Designing a minibinder against an ECF sigma factor

Our target is an RNA polymerase sigma-70 factor of the ECF subfamily, from Pseudonocardiaceae. Sigma factors direct bacterial RNA polymerase to promoters. The site is a mostly helical surface where hydrophobic side chains lie among arginines and glutamates.

Here is the target sequence: MTGLDALVAAAAGGDAAAMNALLDRVRPVVLRTCARFLEVPEDVEDAAQEALLRISETLSARPSGESFRGWMYVVVVNVARQRFRVVHRGGVAGAVPGDLVDPRRTSVVAGSRLDLLSALERLHVRQPRLAEALVYRDVCKLGYGEIADVLGVPVSTVKSRIHDARRCMRGELDG

The starting binder has 66 residues and two helices: MKKEIYRRIIEQLEEMMAEIYELEDELREIAKRAGDQEALDAIDDFFDAILDFLEDMVDKMRRKLR

Predicted starting complex, target first:
Amino acid sequence: MTGLDALVAAAAGGDAAAMNALLDRVRPVVLRTCARFLEVPEDVEDAAQEALLRISETLSARPSGESFRGWMYVVVVNVARQRFRVVHRGGVAGAVPGDLVDPRRTSVVAGSRLDLLSALERLHVRQPRLAEALVYRDVCKLGYGEIADVLGVPVSTVKSRIHDARRCMRGELDG
Amino acid sequence: MKKEIYRRIIEQLEEMMAEIYELEDELREIAKRAGDQEALDAIDDFFDAILDFLEDMVDKMRRKLR
Repeated sequence: MTGLDALVAAAAGGDAAAMNALLDRVRPVVLRTCARFLEVPEDVEDAAQEALLRISETLSARPSGESFRGWMYVVVVNVARQRFRVVHRGGVAGAVPGDLVDPRRTSVVAGSRLDLLSALERLHVRQPRLAEALVYRDVCKLGYGEIADVLGVPVSTVKSRIHDARRCMRGELDG
Repeated sequence: MKKEIYRRIIEQLEEMMAEIYELEDELREIAKRAGDQEALDAIDDFFDAILDFLEDMVDKMRRKLR
């Protein structure tokens, strides 16, 4: 058994190498989540480091039956919100809270990700094989040969599906 | 060898689903502050649909590993 669940189990059991691998694996998600609440890059890095530490310290106490992803998200959000309050509690300039309080910045970032996901869902409903190929290529970062093997189709079919999927996505986003 | 590819797919899809969960929470917070129940319901419906699609892909890969 390999993958994230195996790393979580080994790390929870005290395997330091597994813990390091787990923390490296989740660091990008942790950073992105912290950036939703904090404006200054140094504060984002500090919150992410604190969140990773909190994950490492409390993983063994995670309730059984609670998904690692859900539990991790709660830990990270709590750390980021707590640090946000510390940063702004003592602010001399009366600083406005981070991205979530700036509707233009929050709306643009959230809107772009929502538009992308909406376009993907519409593609999935209309042409599920194109959506699947696109996810393998652009989300999972597989090469065309790898996708062909997974799907059981020729590489030429994979290339055609990816091209068509990207064209459809651009049409949905440009509008 | 081929099982390594399936594990890679699962890992990437789970990372994407975690990001989608974060986006859903962000949008729910905005809708809650606005008191907009219709937005909350729409957010729940949409994110359920996209997460179901990705979960089906994960399930396919897990079956290939068995």

All the structures and binding effects here are computed predictions, and none has been measured. Each mutant is built on the running best, initially this starting binder, and compared with it. Edited residues always belong to the binder.

We begin with Arg7→Lys, Arg8→Leu, Met17→Asp and Phe46→Tyr. Arg7 and Met17 have no stable partner, Arg8 forms a salt bridge with target Glu146, and Phe46 rests against target Leu114, Leu117, Ser118 and Glu121. This mutant is predicted to be strongly affinity-lowering. The binder moves, Leu8 trades the salt bridge for contact with target Leu142, and Tyr46 keeps only Leu114 and Ser118. Either loss could matter, but the edits cannot be separated.

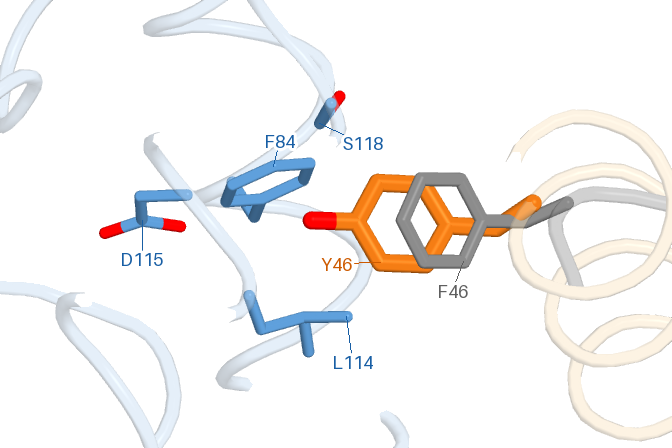
Phe46→Tyr near target Leu114 and Ser118, with the old side chain gray, the new one orange and target residues blue. Here and below, any dashes link polar atoms that lie close in one sampled model; the text goes by what most predictions agree on, which may be fewer bonds.

Next come Met16→Glu, Glu19→Asn, Glu22→Lys and Met61→Glu. The methionines touch target Val139 and Val150 respectively, while the glutamates graze target Arg113 and Tyr73. The mutant is expected to bind far less avidly than the running best. In a shifted pose, Glu16 pairs with Arg113, and Glu61 hydrogen-bonds to target Tyr136 but sits near the like charge of target Glu132. The new polar bonds may not repay that repulsion and the hydrophobic packing lost elsewhere.

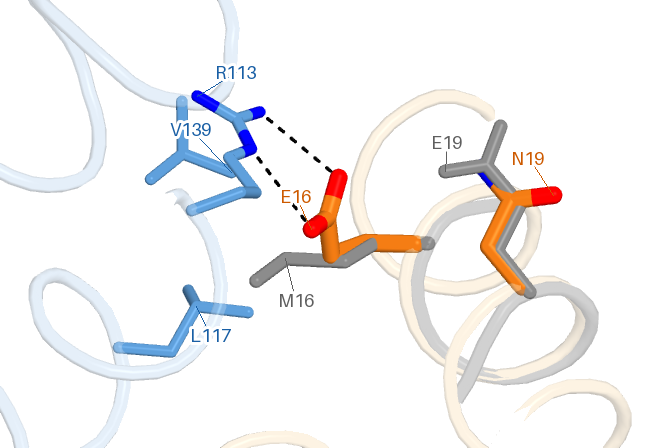
Met16→Glu and Glu19→Asn with target Arg113, Leu117 and Val139.

Now a single edit, Phe53→Met. The ring nestles among target Leu120, His124, Ala131 and Val135. The edit is a predicted loss for binding. The binder shifts, and methionine holds Leu120 and His124 but gives up Ala131 and Val135. A slim, flexible chain probably fills this pocket less well than a broad ring.

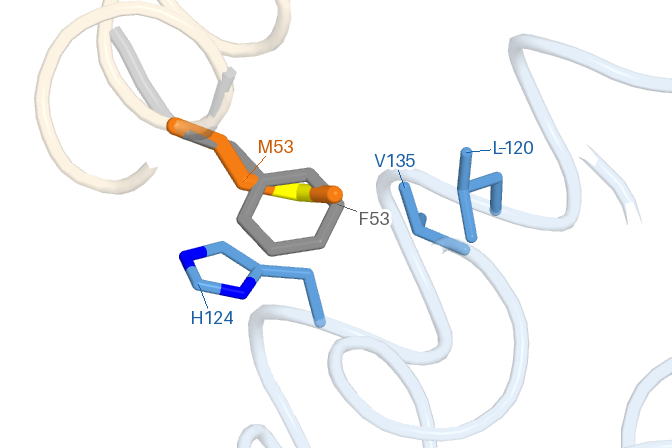
Phe53→Met with target Leu120, His124 and Val135.

Consider Glu11→Ser, Glu19→Gln, Glu26→Ser and Phe46→Ser. Glu11 has no regular partner, Glu19 brushes target Arg113, Glu26 brushes target Arg36, Ala110 and Arg113, and Phe46 covers the patch around target Leu114. Against the running best, this mutant likely loses on binding by a wide margin. Gln19 gains a backbone hydrogen bond with Arg113, but Ser46 holds nothing and the binder moves. Removing hydrophobic bulk at 46 is a plausible cause, though it is not isolated.

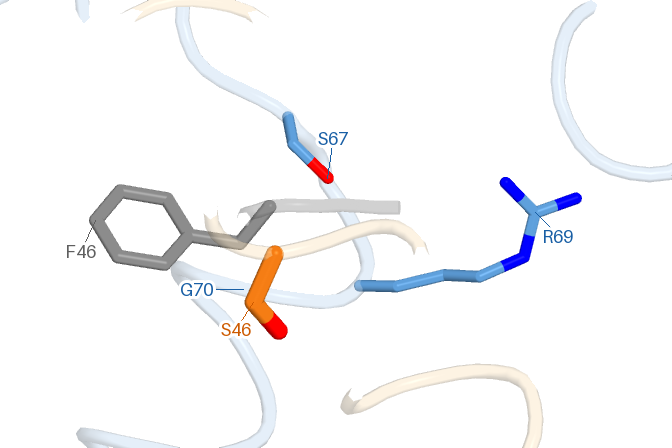
Phe46→Ser with target Ser67, Arg69 and Gly70.

Phe47→Leu changes a neighbor that only skims target Leu114 and Leu117. Introducing it keeps the predicted affinity about the same. Leucine still skims Leu117, although the pose moves and binder Leu27 leaves Leu114. So light a contact apparently does not require a ring.

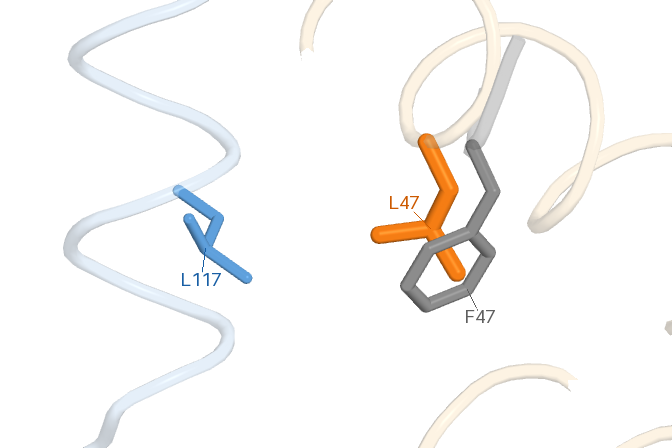
Phe47→Leu beside target Leu117.

Now take Ile9→Trp, Glu26→Tyr, Glu29→Gln and Phe53→Tyr. Ile9 fits among target Tyr136, Cys140, Leu142 and Val150, and Phe53 occupies its pocket. Glu26 makes glancing contacts and Glu29 no lasting ones. Engineered into the running best, these edits greatly loosen predicted binding. The mutant cannot be placed reliably, so we have no new contacts to read. Tryptophan may crowd position 9, or the hydroxyl may be unwelcome at 53.

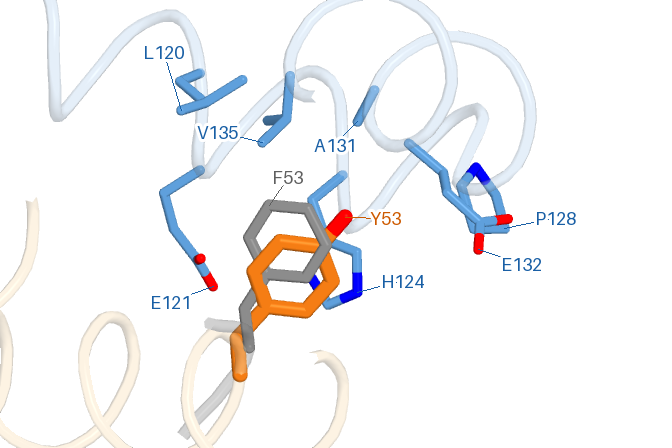
Phe53→Tyr with target Leu120, His124, Ala131 and Val135.

Lys64→Ile alters a residue near the binder's end that just reaches target Val150. It is predicted to be strongly affinity-lowering. Isoleucine finds no partner, the binder shifts, and binder Met61 loses Val150. Disturbing that packing may contribute, but the contacts hardly explain so large an effect.

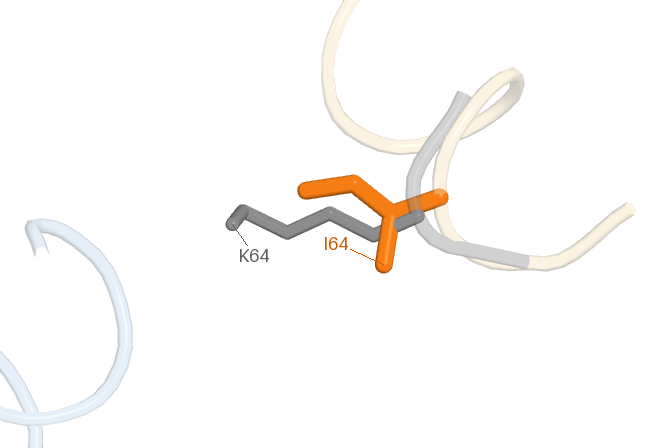
Lys64→Ile, with no target residue close enough to show.

Glu14→Arg reverses a charge at a position with no stable target contact. This mutant should bind more avidly, according to the prediction. The pose adjusts, and arginine lies against Glu66 in a target loop, forming a salt bridge. A long, positive side chain plausibly suits that acidic neighbor. We carry Arg14 forward in the new running best.

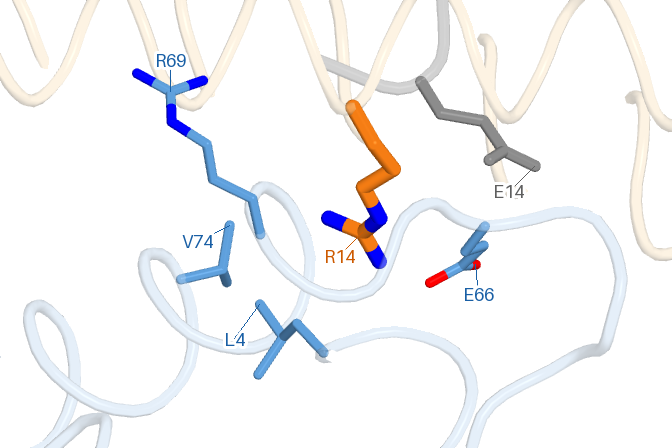
Glu14→Arg with target Glu66, Arg69 and Val74.

On that background come Met16→Phe, Leu23→Phe, Phe46→Leu and Asp52→Gly. Met16 touches target Val139, Leu23 meets target Arg113 and Leu114, Phe46 covers its usual patch, and Asp52 has no partner. Together they are a predicted gain for binding. Phe16 keeps Val139, while Phe23 extends to target Ala110 and Leu117. Leu46 retains only target Ser118 and Glu121, but binder Phe47 now settles against Leu117. The rings may cover what the smaller leucine vacates, though no edit can claim the credit alone. All four join the running best.

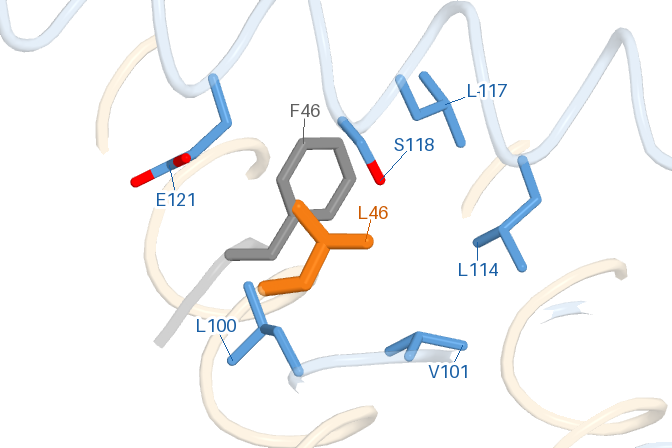
Phe46→Leu with target Leu114, Leu117, Ser118 and Glu121.

Next we have Ile20→Val, Phe23→Ser, Asp36→Gln and Phe47→Gln. Ile20, Phe23 and Phe47 converge on target Leu117, while Asp36, in the binder's loop, grazes target Arg105. Against the running best, this mutant likely loses on binding. Val20 keeps Leu117, but Ser23 holds only target Arg113 and Gln47 loses contact. Binder Leu27 and Leu46 take up some packing, perhaps too little to replace the rings.

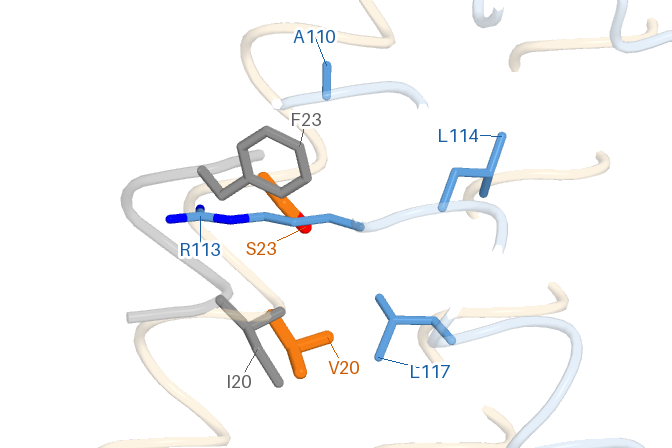
Phe23→Ser and Ile20→Val with target Ala110, Arg113, Leu114 and Leu117.

Glu11→Val changes a residue that now brushes target Glu66. Introducing it leaves the modelled affinity roughly unchanged. Valine merely brushes target Gly65 instead, suggesting a peripheral position. We keep Glu11.

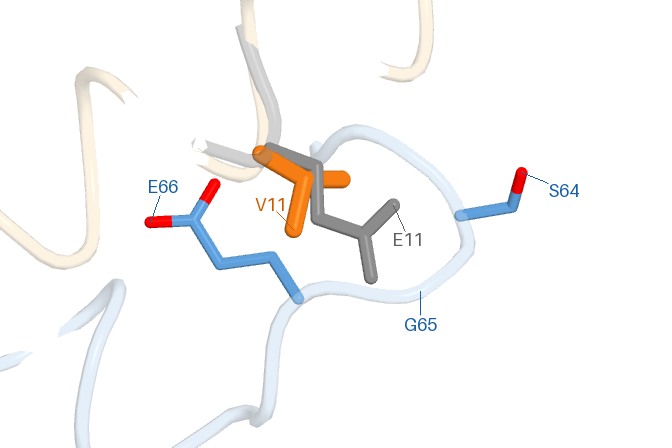
Glu11→Val with target Ser64, Gly65 and Glu66.

Consider Ile10→Val, Arg14→Phe, Met17→Leu and Phe53→Ser. Ile10 has no partner, Arg14 touches target Glu66, Met17 grazes target Val74, and Phe53 fills the pocket by target His124. Engineered into the running best, these edits loosen predicted binding. The binder repositions, bringing the first three new side chains against a patch formed by target Phe37, Arg81 and Phe84. Ser53 hydrogen-bonds to target Glu121 and His124, but binder Asp48 loses its salt bridge to Arg81. The new contacts probably fail to offset that loss, the vacated pocket and the departure from Glu66.

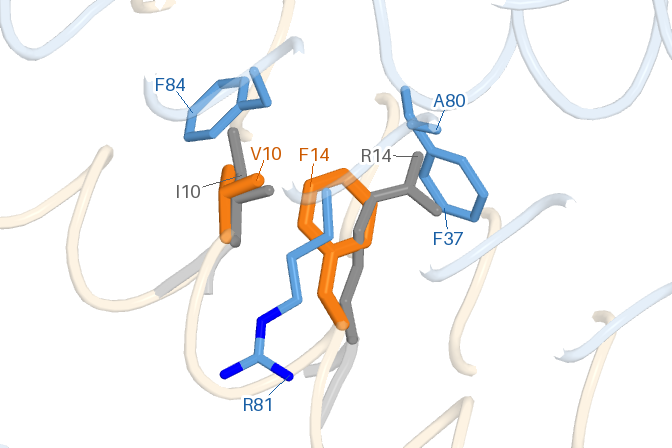
Arg14→Phe and Ile10→Val with target Phe37, Arg81 and Phe84.

Phe16→Tyr adds a hydroxyl to the ring touching target Val139. It is predicted to be affinity-preserving. Tyrosine makes the same contact, so the hydroxyl seems tolerated without adding anything. Phe16 stays.

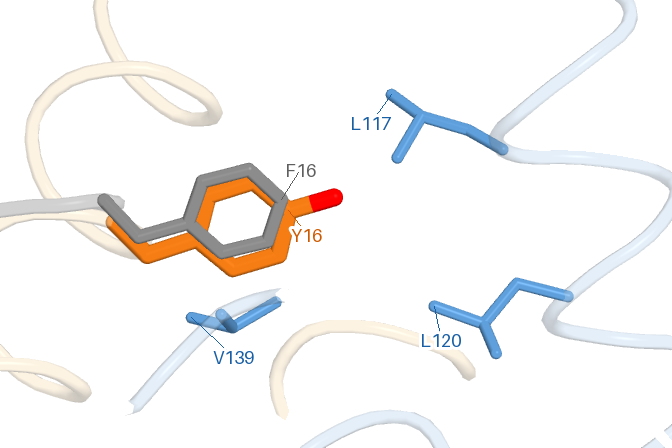
Phe16→Tyr with target Leu117, Leu120 and Val139.

Arg62→His replaces a residue with no lasting target contact. The mutant is expected to bind much as the running best does. Histidine touches target Pro63 and hydrogen-bonds to target Glu66, yet these contacts bring no clear benefit, perhaps because water competes for them. We keep Arg62.

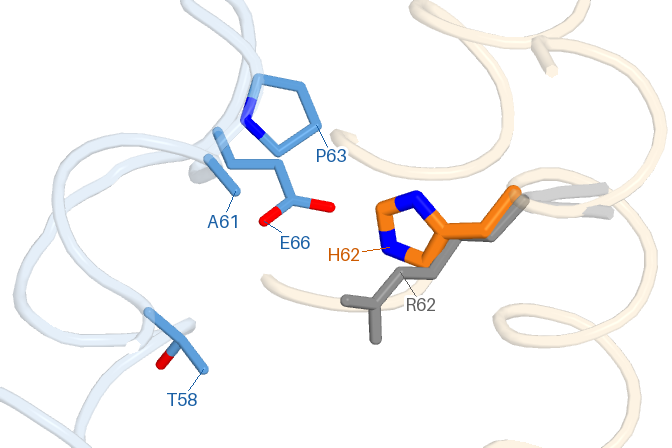
Arg62→His with target Pro63 and Glu66.

Now take Ile9→Pro, Ile10→Val, Glu22→Asp and Phe23→Pro. Ile9 meets target Tyr136, Leu142 and Val150, and Phe23 spans target Ala110, Arg113, Leu114 and Leu117. Ile10 has no partner, and Glu22 grazes target Tyr73. The combination is a large predicted loss for binding, and no dependable arrangement of the complex emerges. Proline lacks the backbone hydrogen a helix needs, so two of them probably distort the first helix while also removing its anchors.

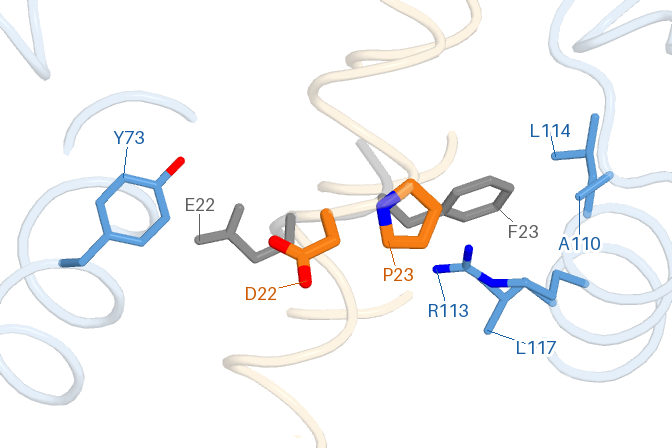
Phe23→Pro and Glu22→Asp with target Tyr73, Arg113, Leu114 and Leu117.

The best design overall therefore carries Glu14→Arg, Met16→Phe, Leu23→Phe, Phe46→Leu and Asp52→Gly. It is predicted to bind better than the starting binder, with a confidently modelled interface.

Here is its sequence: MKKEIYRRIIEQLREFMAEIYEFEDELREIAKRAGDQEALDAIDDLFDAILGFLEDMVDKMRRKLR

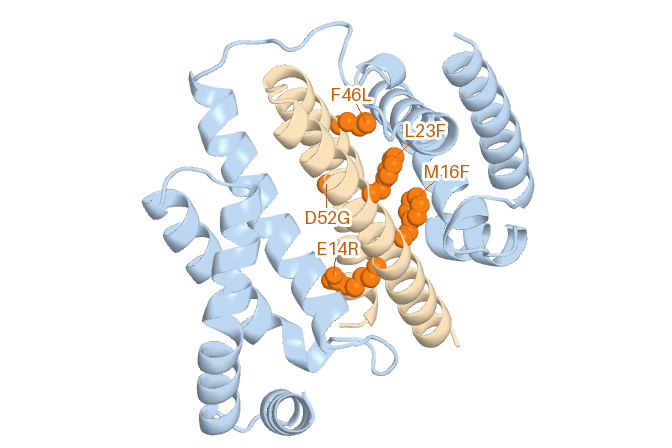
The final complex, with the target pale blue, the binder pale orange and side chains changed from the start as orange spheres.

So what does this target want? The predictions favor a hydrophobic face spread over both binder helices. Phe53 in the pocket by target His124 and Val135 has direct support, since even methionine falls short. Binder Ile20, Phe23 and Phe47 cover target Leu117, with leucine at 46 alongside, while Ile9, Met57 and Met61 cover the region around target Tyr136 and Val150. Binder position 16 accepts phenylalanine or tyrosine against target Val139.

Around that face, the predictions favor complementary charges, most clearly Arg14 near target Glu66. The final model also pairs binder Arg8 with target Glu146, Lys60 with target Glu132, Glu24 and Asp48 with target Arg81, and Glu29 with target Arg36.

They argue against isoleucine in place of Lys64. On the weaker evidence of combined edits, they also disfavor polar replacements at binder positions 23, 46, 47 and 53, acids at 16 and 61, tryptophan at 9, and prolines within the first helix.